# Nanobody mutations at a helical face of a RelE/ParE family toxin

The site posed a problem of mixed chemistry: nonpolar side chains lay among lysines on a largely helical surface, with acidic residues nearby. A binder had to cover the greasy patches while accommodating the charges. The target was a type II toxin-antitoxin system RelE/ParE family toxin from Bacteroidota, possibly a single domain of it, and the binder was a nanobody (VHH). All structures and effects came from computational prediction, and none was confirmed by experiment.

Target: MEVRFRNIYLEKLFQGIEIKKKPLYSEETVIGFKKAIIKIAMADNSVQLRKLKSLHFEALKGNRQGQYSIRVNKKYRLIFTFEQTQIVISEVVMIEELSNHYK

Starting nanobody: EVQLVESGGGLVQAGGSLRLSCVASGITIGDDFLAWYRQPPGNERDWVATIHEDKGLYADSVKGRFTVSRDNAKNTLYLQMNSLEPEDTATYYCWDFDARIWGQGTLVTVSS

Backbone model:
Amino acid sequence: MEVRFRNIYLEKLFQGIEIKKKPLYSEETVIGFKKAIIKIAMADNSVQLRKLKSLHFEALKGNRQGQYSIRVNKKYRLIFTFEQTQIVISEVVMIEELSNHYK
Amino acid sequence: EVQLVESGGGLVQAGGSLRLSCVASGITIGDDFLAWYRQPPGNERDWVATIHEDKGLYADSVKGRFTVSRDNAKNTLYLQMNSLEPEDTATYYCWDFDARIWGQGTLVTVSS
């Protein structure tokens, strides 16, 4: 599936381009993020993506209705939307923040 | 001991082709997520291509010119580079996402 990034920081992080600002994520989280993006990009369609149990695919609710998430690691999830034929990556969010009303 | 060893780099004229190899030892690359990165002189290391199973994913700058592949019988990752441009000049590294190891790199120089 074709993948786009809404966030230039995440695009550069995926590409391995050095970011002048202090890194937001640990090396472990960056590896998990890259693997998650690769799994999305290599999935034939959203049905196949949803069958990958290790990804813990979820449709988000409330203020995030219309957004989806998959697992990056124990702490983080990757947030994305479906836009026509593309998946648009928007955020990497701590699991606690998904249930937090401060959003 | 686990290591990745790149080879096949060298000097080539613009428009030419090279095939890079990355031989793994101490592990079986099997279904690992494997990638090529490159570091142009004086610049940061950039993603080039990833292979998992029989599917390749490419950076826009190399799409249509480079092909990533593997031979599990030889425990080897390949990068076929065609239509080389001077901007492709870099040290090329292989990376195994699952083993979390880099190779030592192989230098590719593309002259005009």

Numbering runs sequentially along each chain rather than by an antibody scheme. All mutations were in the nanobody, and each variant was built from and compared with the working design, the best so far.

## H52P/F97Y/D98S

H52P/F97Y/D98S was expected to reduce affinity sharply. In CDR2, H52 had touched target M42, while in CDR3, F97 had covered target K34, K35 and I38 and D98 had formed a salt bridge with K35. Serine could not supply that charge, but the variant could not be placed reliably, leaving the cause uncertain.

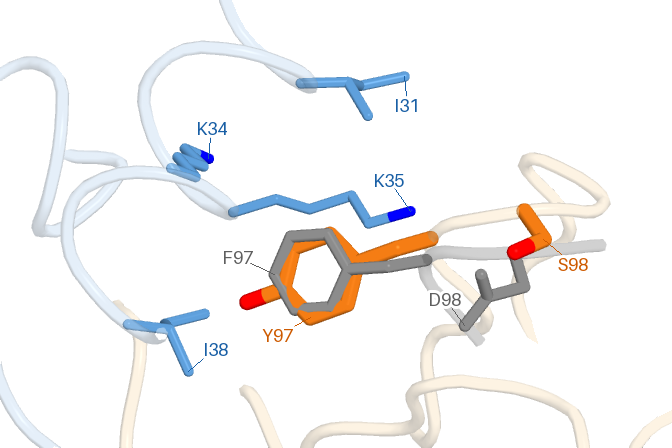
F97Y and D98S overlaid on the earlier pose near I31, K34, K35 and I38, with old side chains gray, new ones orange and target residues blue. In every panel, a dashed line is a polar contact in that particular model; a bond that most other predictions lack is treated as absent in the text.

## F33H/H52Y

F33H/H52Y came out far behind in the prediction, with no dependable binding mode. In CDR1, F33 had rested against target K35, I38 and K39. A more polar histidine may have suited I38 and the lysines' hydrocarbon stems less well, although the ring beside target M42 changed too.

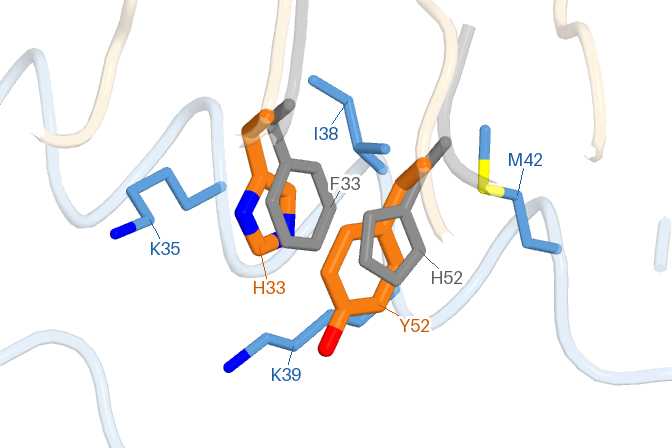
F33H and H52Y near target K35, I38, K39 and M42.

## F33G/I51G

A large loss of affinity was expected for F33G/I51G, whose placement was uncertain. Glycine removed the ring at 33 entirely. I51 had only grazed target M42, so its replacement might instead have loosened the nanobody's fold.

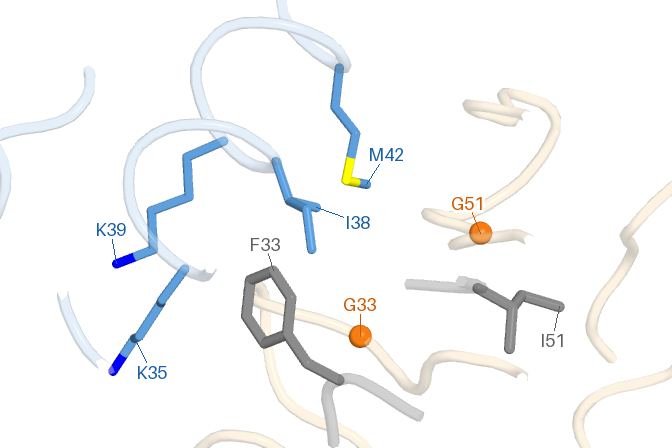
F33G and I51G with target K35, I38, K39 and M42.

## H52R/F97M

H52R/F97M fell far behind in the prediction and gave no trustworthy complex. Flexible chains replaced the rings that had met target M42 and the K34/K35/I38 patch. Arginine also brought positive charge toward a lysine-rich helix, a possible liability.

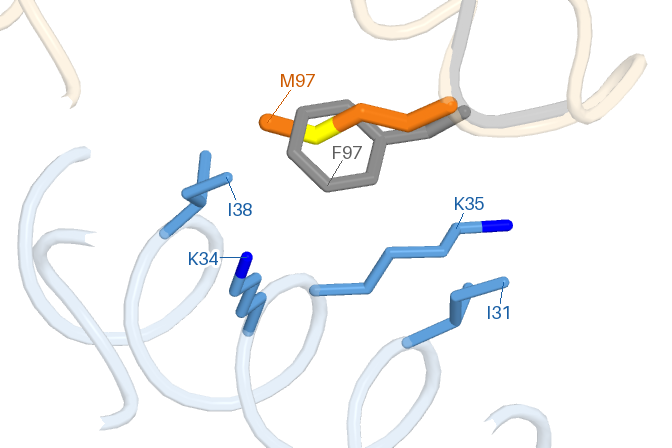
F97M superimposed on the earlier pose beside target I31, K34, K35 and I38.

## F33S/R100N

With F33S/R100N, affinity was expected to drop steeply, and the orientation was unresolved. Short polar side chains probably could not replace the cover that F33 gave the target helix or the reach of R100 to target I31.

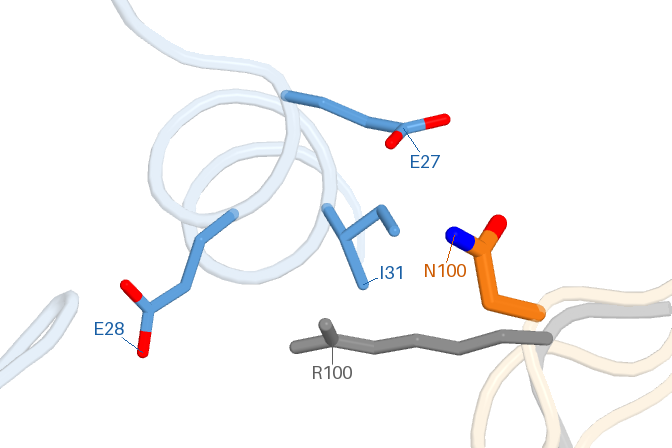
R100N laid over the earlier pose near target E27, E28 and I31.

## F33E/R100Y

F33E/R100Y also trailed by a wide margin in the prediction, without a credible pose. Glutamate might have complemented target K35 and K39, but it sacrificed the nonpolar ring against I38. The effect of tyrosine replacing R100 beside target I31 could not be separated.

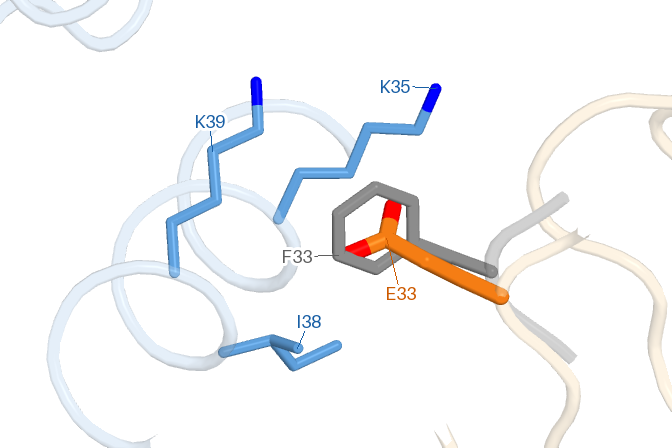
F33E facing target K35, I38 and K39.

## T50S/L57S

T50S/L57S was expected to reduce affinity greatly. T50 had contacted target I38, and L57 target A41. The serines removed hydrocarbon from both places, which may explain why no convincing complex emerged.

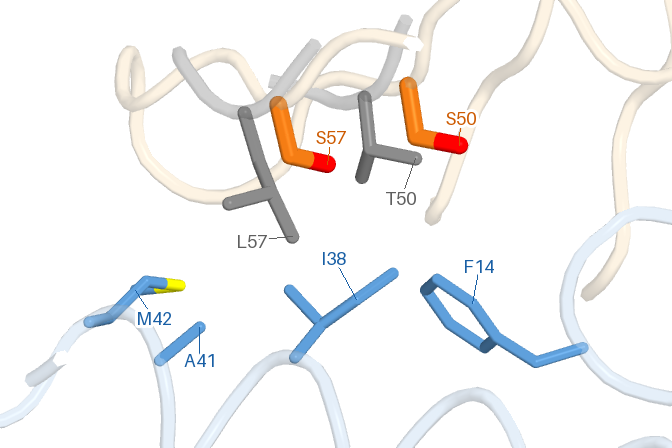
T50S and L57S near target F14, I38, A41 and M42.

## L34V/H52Y/F97M

L34V/H52Y/F97M came out ahead in the prediction and became the working design. Y52 kept the contact with target M42 and extended to K39. M97 retained target K35 and I38 but left K34, which the nanobody's W95 now touched. Position 34 had no steady target contact before or after.

H52Y and F97M had each appeared in a losing variant, so their context evidently mattered. Neither they nor L34V could be credited alone.

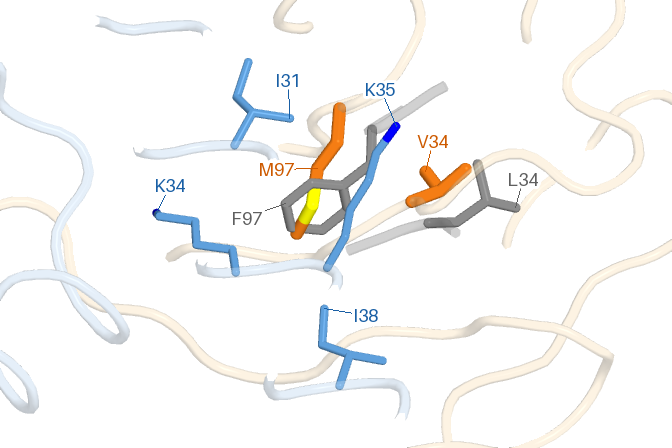
F97M and L34V with target I31, K34, K35 and I38.

## T50I/Y52D

For T50I/Y52D, a large reduction in affinity was expected, and no reliable arrangement was found. Aspartate removed the ring that had covered target K39 and M42, probably a poor exchange beside methionine. Isoleucine added bulk next to target I38, with unknown effect.

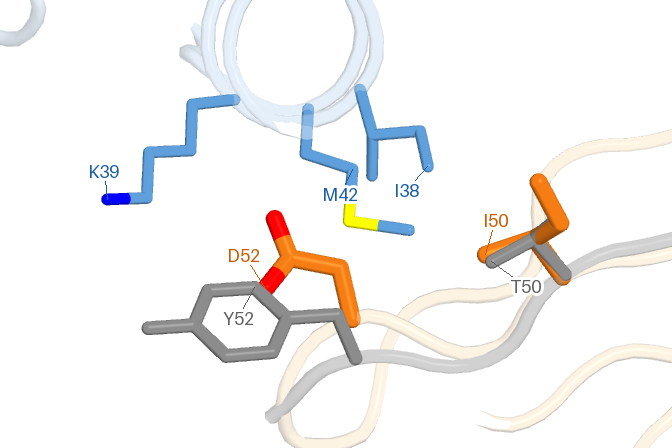
Y52D and T50I overlaid on the earlier pose near target I38, K39 and M42.

## T50N/I51D

T50N/I51D came out far behind in the prediction. N50 still touched target I38, and position 51 remained off the interface. Y52 lost target K39, while the contact with target K34 passed from W95 to M97. These shifts hardly explained so large a loss; aspartate may have destabilized a normally inward-facing position.

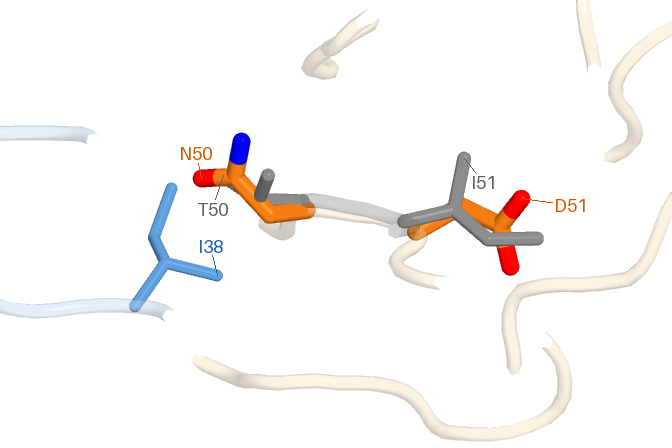
T50N and I51D with target I38.

## T50Y/R100Y

T50Y/R100Y came out about level in the prediction and was not retained. Y50 kept target I38, reached F14 and hydrogen-bonded to its backbone. R100 had by now formed a salt bridge with target E27; Y100 replaced this with a hydrogen bond and nonpolar contact, while keeping I31. M97 also gained target I31 and K34. The added contacts may merely have offset the lost charge pair.

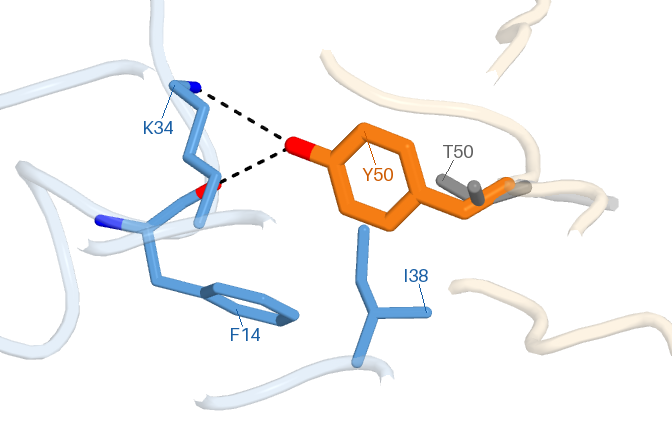
T50Y beside target F14, K34 and I38.

## M97W/R100I

M97W/R100I was expected to reduce affinity markedly and could not be docked with confidence. Tryptophan may have been too bulky against target K35 and I38, and isoleucine could offer target E27 neither a charge nor a hydrogen bond.

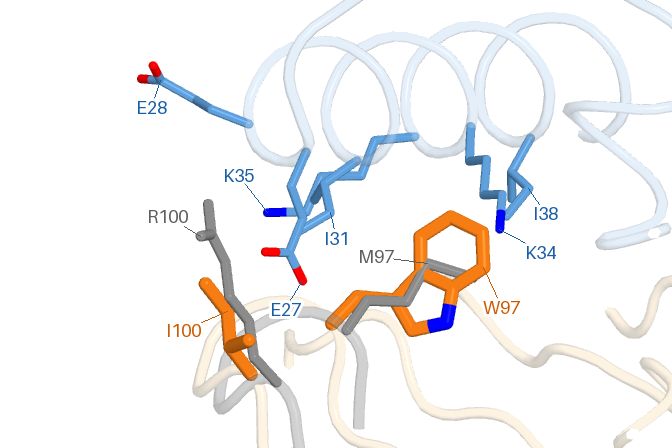
M97W and R100I near target E27, E28, I31, K34, K35 and I38.

## K55H/M97W

The prediction put K55H/M97W far behind, again without a settled pose. K55 had touched target M42, hydrogen-bonded to its backbone and formed a salt bridge with D44. Shorter, mostly neutral histidine was unlikely to do all this, although crowding by W97 remained another explanation.

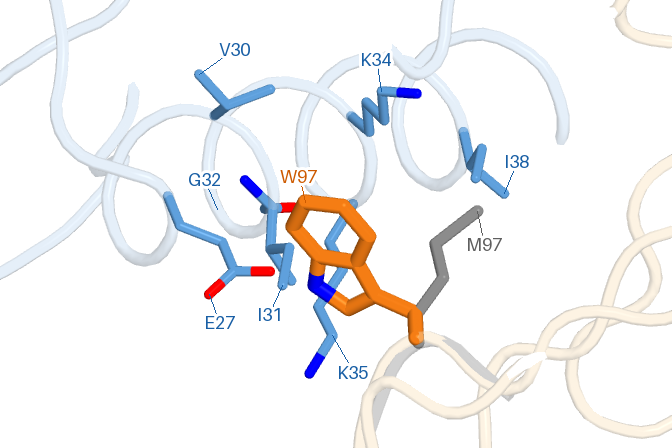
M97W superimposed on the earlier pose near target I31, K34, K35 and I38.

## L57A/D98G

Affinity was expected to fall substantially with L57A/D98G, whose binding mode was unclear. Alanine shortened a side chain that now spanned target I38 and A41, and glycine removed the acidic partner of target K35. Either loss could have mattered.

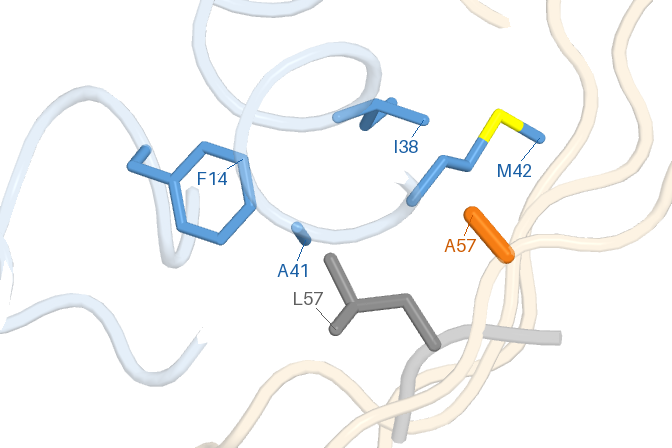
L57A near target F14, I38, A41 and M42.

## G30S/A99K

G30S/A99K was expected to enhance affinity and joined the working design. Neither position contacted the target steadily, before or after. The nanobody's E44 no longer lay close to the like-charged target E18, and Y52 lost target K39. Relief of repulsion or altered loop shape may have helped, but the contacts gave no clear explanation.

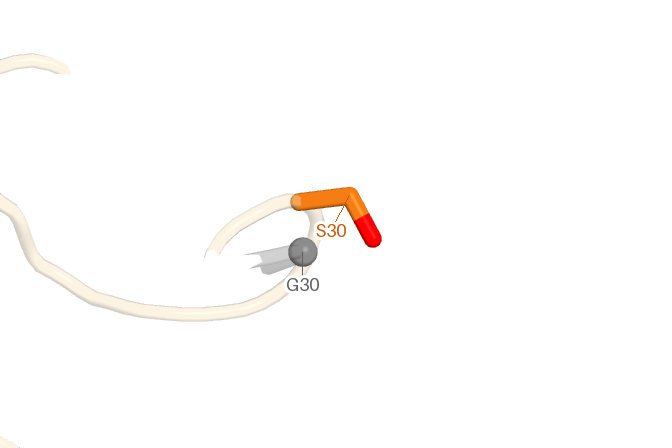
G30S, with no target residue close enough to be drawn.

## I51F/L57V

I51F/L57V came out ahead in the prediction and was carried forward. V57 preserved the contacts with target I38 and A41, whereas F51 lost a glancing contact with M42. The nanobody's W47 gained target I38 as M97 relinquished it, and W95 reached target I17. The pair may have let the tryptophans settle closer against nonpolar surface.

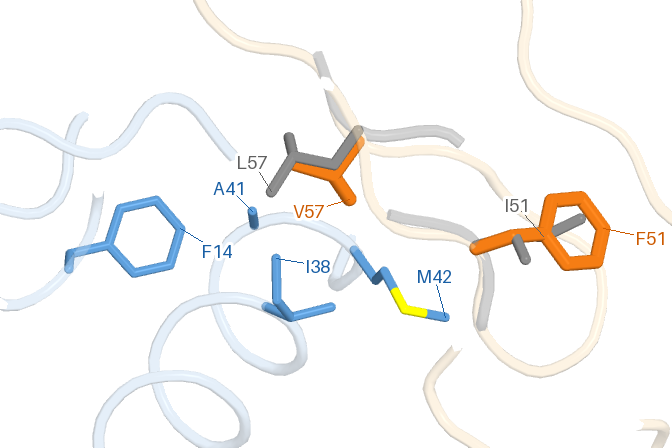
L57V and I51F near target F14, I38, A41 and M42.

## F33V/Y52I

F33V/Y52I was expected to reduce affinity severely. V33 only brushed target K35, losing I38 and K39, and I52 moved from target M42 to I38. Framework Y37 lost its contact with target I17 and its hydrogen bond to K34, and the hydrogen bonding of W47 to target Q15 changed. New contacts from V57 to target M42 and E44 to target I17 did not compensate, suggesting that branched side chains were poor substitutes for this pair of rings.

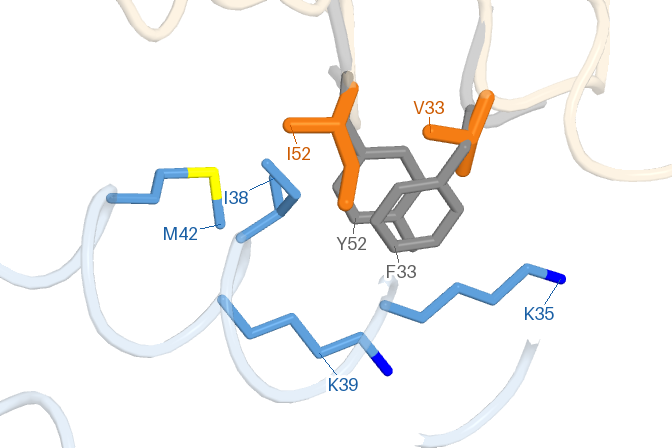
Y52I and F33V facing target K35, I38, K39 and M42.

## The resulting design

The best design carried G30S/L34V/I51F/H52Y/L57V/F97M/A99K. It came out far ahead of the start in the prediction, with a confidently modelled interface, although its E44 again lay near target E18.

Final nanobody: EVQLVESGGGLVQAGGSLRLSCVASGITISDDFVAWYRQPPGNERDWVATFYEDKGVYADSVKGRFTVSRDNAKNTLYLQMNSLEPEDTATYYCWDMDKRIWGQGTLVTVSS

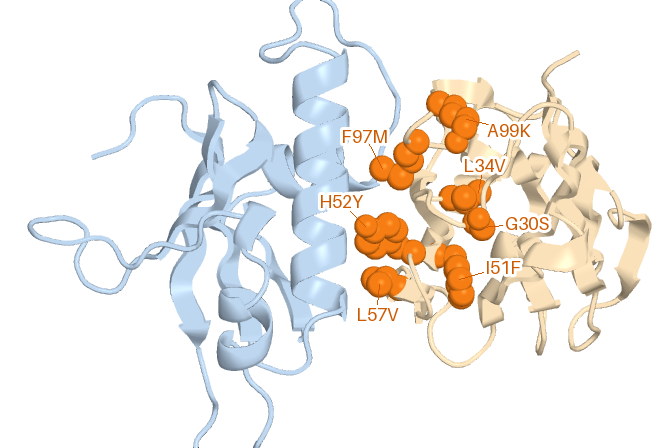
The final complex, with the target pale blue, the nanobody pale orange and side chains differing from the start as orange spheres.

## What the predictions favored

The predictions favored nonpolar cover along the target helix, especially around I38. On the nanobody, this meant phenylalanine at 33, tyrosine at 52 against target M42, valine or leucine at 57, and methionine or phenylalanine at 97. Threonine sufficed at 50, and tyrosine was tolerated alongside R100Y. The nanobody's Y37, W47, W95 and W102, never mutated, together covered target F14, Q15, I17, I31, K34 and I38.

Complementary charges completed the interface: nanobody K55 with target D44, D98 with K35, and R100 with E27. Position 51 appeared to need a hydrophobic residue despite making little target contact.

Variants fared poorly when they replaced F33, K55 or D98, cut 57 to alanine or serine, put tryptophan at 97, or put glycine or aspartate at 51. Because every variant combined mutations, these preferences remained inferences.